Substitutions in a minibinder against a bacterial PIN domain protein

The binder covers a mostly helical, largely nonpolar patch on a bacterial PIN domain-containing protein. Leucines, alanines and prolines make up much of this surface, alongside a tyrosine and a lysine.

Target: MDKTKPVVVADAGPIIHLDELGCLDVLADFDKVYVPEAVWQEVLIHRPRAMAAFSALFVRQSPAKISPLVTALTPLYTLHSGEQEALHLCIEFGDSLLLTDDTAARLAAKGLDIAAHGTLGLLVRAIRRQSRSKTEVLALLSAIPTQTTLHIRPSLLAEVIAQVEAGAK

Starting binder, 74 residues: DEFARELRRLERRLSPRDARLVAAVLAALRAEGMSESGLIDAARYIVERGLSPEVRRGQREFLEGNPEFYRAFQ

The predicted pose of the binder on its target:
């Protein structure tokens, strides 16, 4: 395993939406994906079999410590319990990557110098990681409005699709 | 500077009490090491959204755990 890789922590959104698209396997090239208790419970409610299908990938782990930064950001950004736990855990690990689709959580992560990727970014990453072709990712992106519960502005989705179409294979 | 400009926007958009509350929370975030760009993003987020009673209560509770900043709110 490459020790320079960030430790990956997930919010519920990307897990749910990648499972809705049938492509949760795009996360498999991460070593482990850490999932806090509140996030774990939320995923079970919406997609009860998603994580069991990839049991070697997902690690159920909650933060042991409370960060004053996350505590202050919580009311400011109206962070939900899963987002709070994920951010606390990111701080505990240090060099970490947060998987989230929520705008407020992404802004909080940015302020904490924590890198973040959403579902769209993970699909685009799958091309670079060679786990999906450009054509496959374009099909997945196009399926988002009809096959997922992800709320995304049509203009933003069109921009990402156009960027993928213009990019190299 | 850009952060100071955003603080002035808060003072114009919010009541004096709410502006002091948010400024104290932002000062606490800075003291805990939040980046200047993160502080600017946070300030802008509040200007756009305002303060609900629940958010106001949560920010007050945070300051109670950080007594050096609590006086700025009073």

The patch spans target residues Pro68 to His80 and Thr103 to Gly111. Nothing here is measured in a lab: the structures are predicted, and each effect is judged from the computed interface. Every mutant is built on and compared with the incumbent, the best design so far.

Mutant 1. V55A ranks far better than the starting design and becomes the incumbent. In binder helix 4, both valine and alanine only graze target Pro75 and Thr78. The gains appear elsewhere: binder Val25 and Leu29 now meet target Leu76, and binder Ala42 packs against target Tyr77. The smaller side chain may let the binder settle closer.

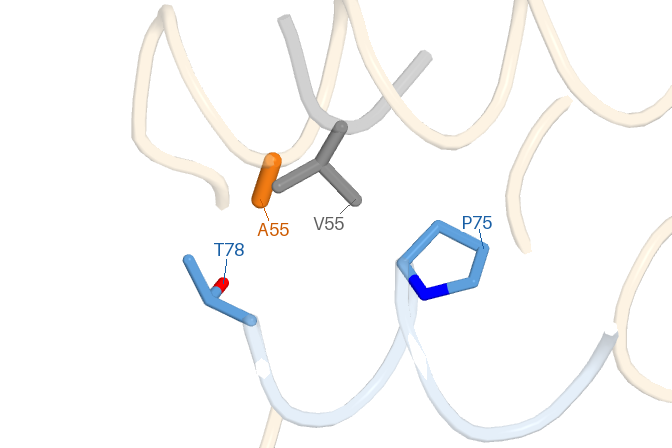
V55A near target Pro75 and Thr78, with the old side chain gray, the new one orange and target residues blue. Only one of the repeated predictions is pictured each time, with dashes for its possible hydrogen bonds; the discussion ignores those that don't recur across predictions.

Mutant 2. Y45V scores far below the incumbent and is dropped. Tyr45, in binder helix 3, lies against target Tyr77, Ala104 and Leu107. With valine, the model finds no reliable binding arrangement, probably because so short a side chain cannot span those residues as the ring does.

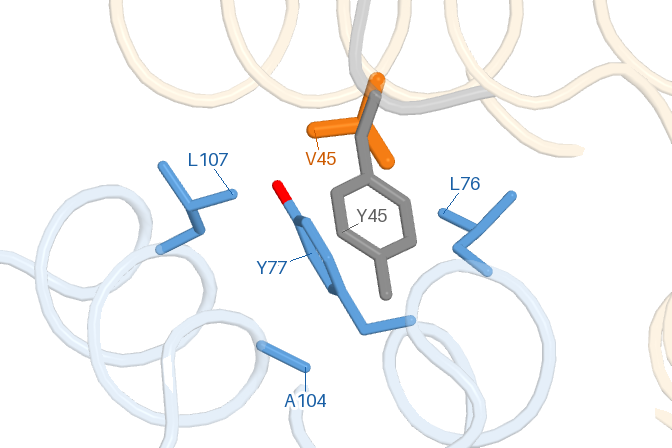
Y45V beside target Leu76, Tyr77, Ala104 and Leu107.

Mutant 3. F62Q is predicted to bind much more weakly and is discarded. Phe62, in binder helix 4, covers target Thr71, Ala72 and Pro75. The mutant cannot be placed with confidence, which suggests that a polar amide suits this mostly nonpolar spot poorly.

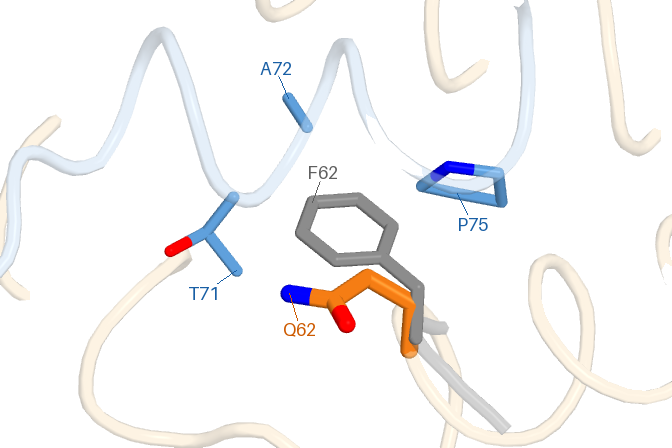
F62Q with target Thr71, Ala72 and Pro75.

Mutant 4. L29F underperforms badly in silico, so leucine stays. From binder helix 2, Leu29 contacts target Ala72, Leu73 and Leu76, whereas phenylalanine yields no convincing complex. Both are hydrophobic, so the likely trouble is a ring too bulky for the space.

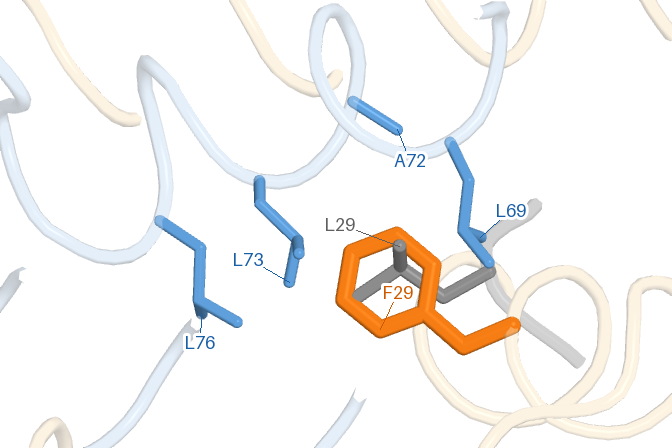
L29F among target Leu69, Ala72, Leu73 and Leu76.

Mutant 5. F62L ranks about level with the incumbent, which keeps Phe62. Leucine gives up target Thr71 but still rests on Ala72 and Pro75. A sizeable hydrophobic side chain seems sufficient here, even without an aromatic ring.

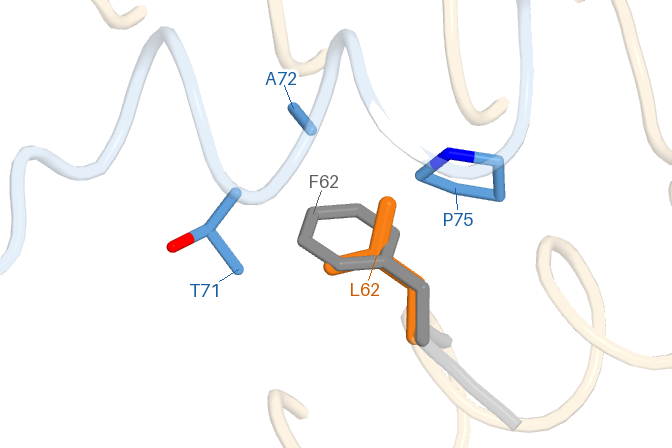
F62L next to target Thr71, Ala72 and Pro75.

Mutant 6. M34L outperforms the incumbent in silico and replaces it. In this binder loop, leucine touches the same target residues as methionine: Leu69, Leu73 and Gly111. Meanwhile, binder Leu29 loses target Leu76. These contacts do not explain the gain, though the less flexible leucine may fit more snugly.

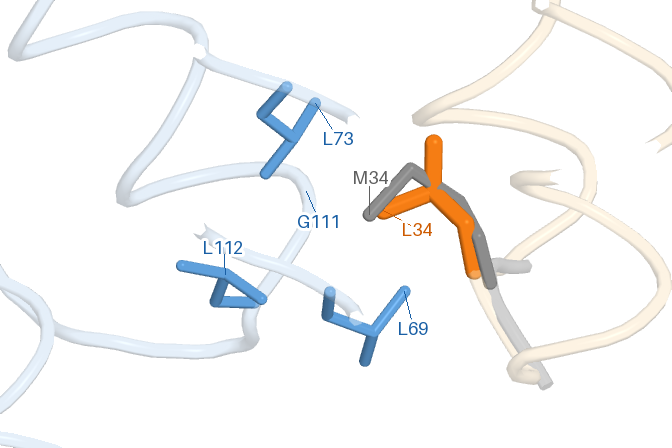
M34L with target Leu69, Leu73, Gly111 and Leu112.

Mutant 7. L26V ranks much worse and is set aside. Leu26, in binder helix 2, packs against target Leu76, and the valine version has no dependable placement. Valine may be too short to reach, and branching next to the backbone also makes it less favorable in a helix.

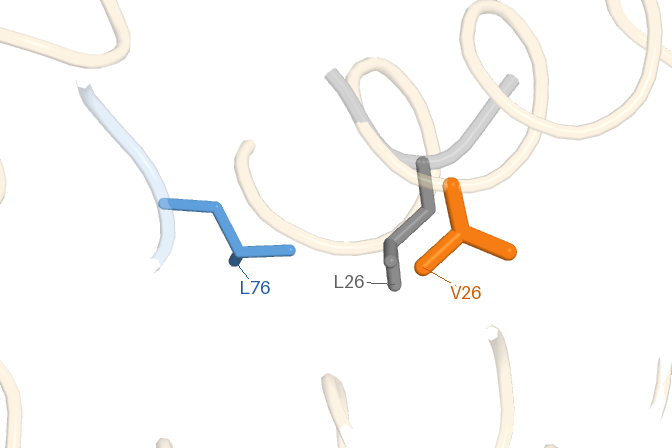
L26V opposite target Leu76.

Mutant 8. With F62D, predicted binding is far weaker, and the incumbent stands. Phenylalanine's contacts with target Thr71, Ala72 and Pro75 give way to an uncertain complex. Aspartate presumably removes nonpolar cover while adding a charge that is costly to bury.

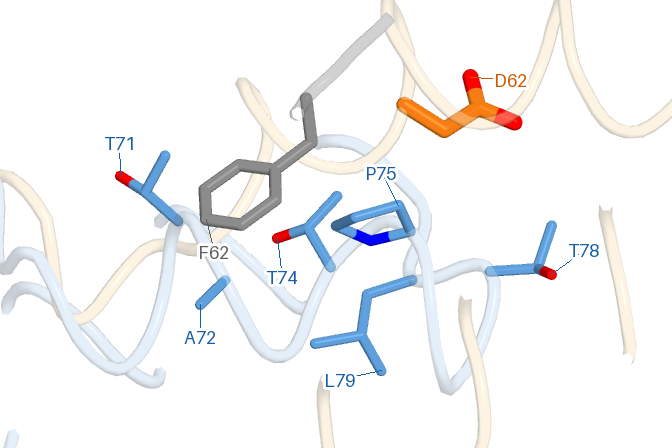
F62D laid onto the earlier design's pose, with target Thr71, Ala72, Thr74, Pro75, Thr78 and Leu79.

Mutant 9. A55L scores far below the incumbent, so alanine remains. Where alanine brushes target Pro75 and Thr78, leucine packs on Thr78, and binder Ser35 gains a hydrogen bond to the target's Gly111 backbone. However, binder Glu54 loses target Thr78, and binder Gln59 loses target Leu76. As with the original valine, extra bulk may hinder the neighbors' approach.

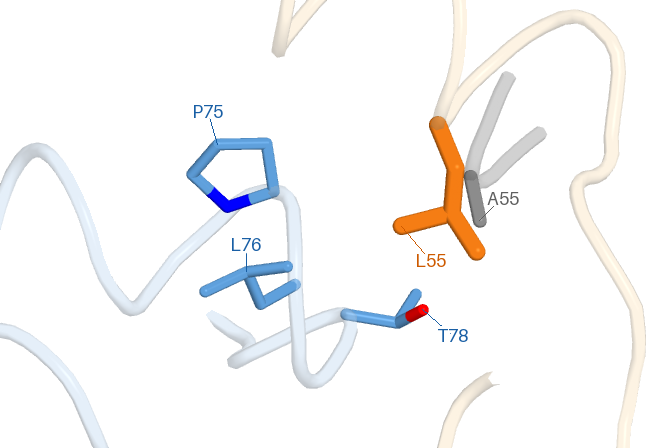
A55L near target Pro75, Leu76 and Thr78.

Mutant 10. L29A is predicted to bind more tightly and takes over as incumbent. Leucine packs on target Ala72 and Leu73, while alanine only skims Leu69, Ala72 and Leu76. Binder Gln59 also loses target Leu76. Lighter contact does not itself explain the gain, but together with the phenylalanine result it suggests a cramped position.

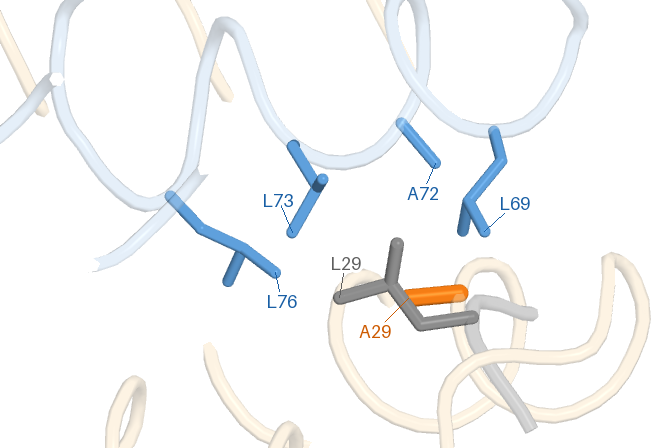
L29A among target Leu69, Ala72, Leu73 and Leu76.

Mutant 11. E32R scores about the same as the incumbent and is not adopted. In binder helix 2, arginine keeps glutamate's packing on target Pro68 and Leu69, adding hydrogen bonds to the Pro68 backbone and to Thr71. Binder Ala42 loses target Leu76. Either charge is tolerated, perhaps because both side chains pack through their nonpolar stems.

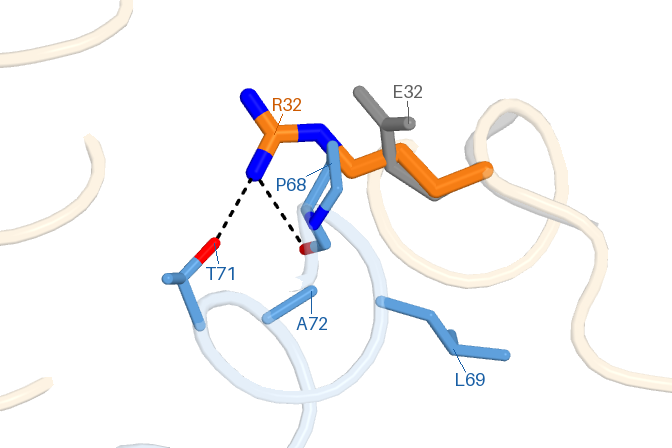
E32R beside target Pro68, Leu69, Thr71 and Ala72.

Mutant 12. I46Y falls far below the incumbent in silico and is rejected. In binder helix 3, tyrosine touches target Leu76 as isoleucine does, but the binder shifts. Its Arg49 hydrogen-bonds to target Thr78, its Leu51 packs there too, and its Phe62 reaches target Thr74. In exchange, binder Leu26 and Ala42 lose target Leu76, and binder Glu54 loses Thr78. The large ring appears to disrupt the packing around Leu76.

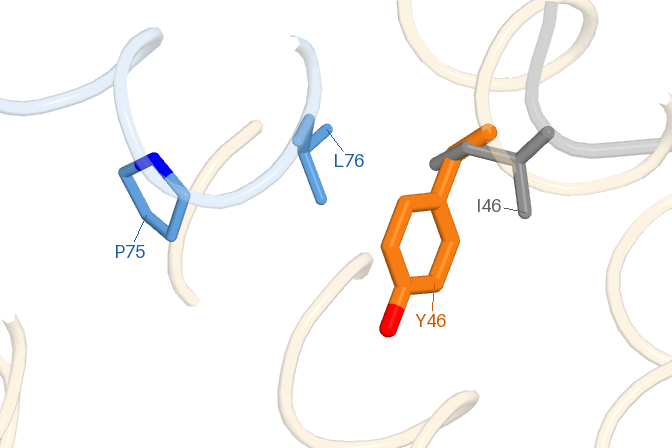
I46Y with target Pro75 and Leu76.

Mutant 13. Q59I leaves the ranking essentially unchanged, and glutamine is retained. Gln59, in binder helix 4, packs on target Pro75 and hydrogen-bonds to its backbone. Isoleucine keeps only the packing, so the bond seems dispensable, or else is offset by a more hydrophobic contact.

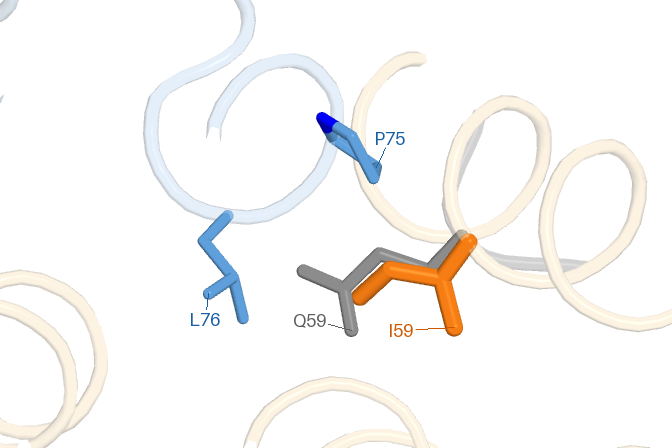
Q59I next to target Pro75 and Leu76.

Mutant 14. L26M performs on a par with the incumbent in silico, and Leu26 stays. Methionine preserves leucine's contact with target Leu76. Set against the valine result, this suggests that the position needs a nonpolar side chain with enough reach.

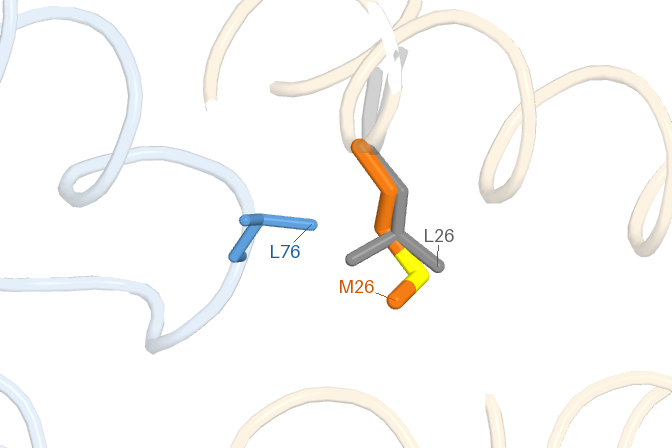
L26M opposite target Leu76.

Mutant 15. F62T ranks far worse and is not kept. No trustworthy complex emerges once threonine replaces the ring over target Thr71, Ala72 and Pro75. Like glutamine and aspartate, it probably offers too little hydrophobic surface, which leucine can still supply.

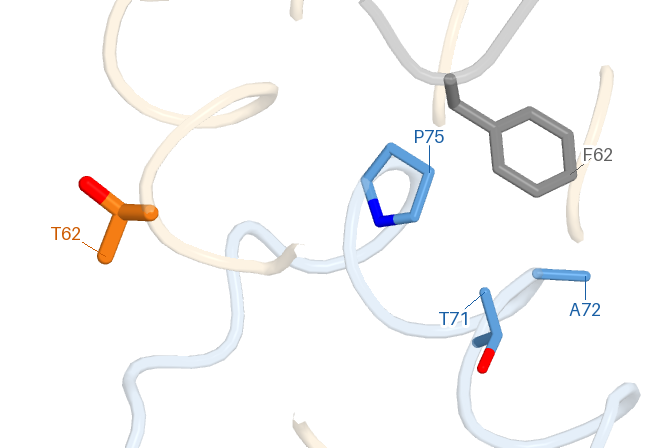
F62T laid onto the earlier design's pose, with target Thr71, Ala72 and Pro75.

The best design overall is mutant 10, which carries L29A/M34L/V55A. It ranks far better than the start, and its interface is predicted with confidence.

Final binder: DEFARELRRLERRLSPRDARLVAAVLAAARAEGLSESGLIDAARYIVERGLSPEARRGQREFLEGNPEFYRAFQ

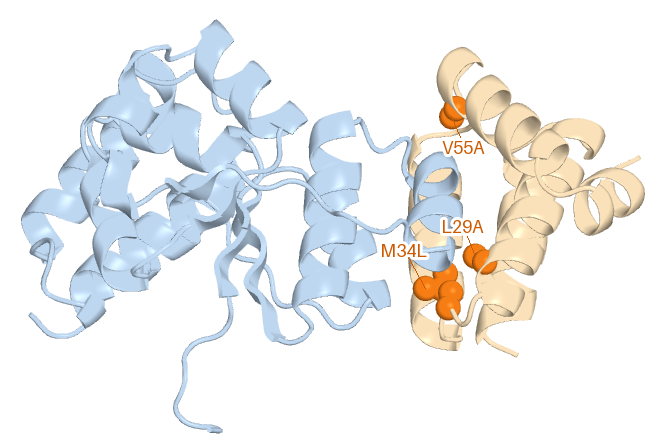
The whole final complex, with the target pale blue, the binder pale orange and side chains that differ from the start as orange spheres.

For this target, the predictions favor closely fitted nonpolar packing around its Leu76, supplied by binder Val25, Leu26, Ala42 and Ile46. On either side, they favor binder Tyr45 against target Tyr77, Ala104 and Leu107, and phenylalanine or leucine at binder position 62 over target Ala72 and Pro75. Binder Asp41 forms a modelled salt bridge with target Lys110, though no mutant tests its value.

Elsewhere on the binder, the predictions prefer leucine at 34 and alanine at 29 and 55, accept methionine at 26, and allow some freedom at 32 and 59. They argue against polar or charged residues at 62, shortening to valine at 26 or 45, and extra bulk at 29, 46 or 55, even when that bulk brings new contacts.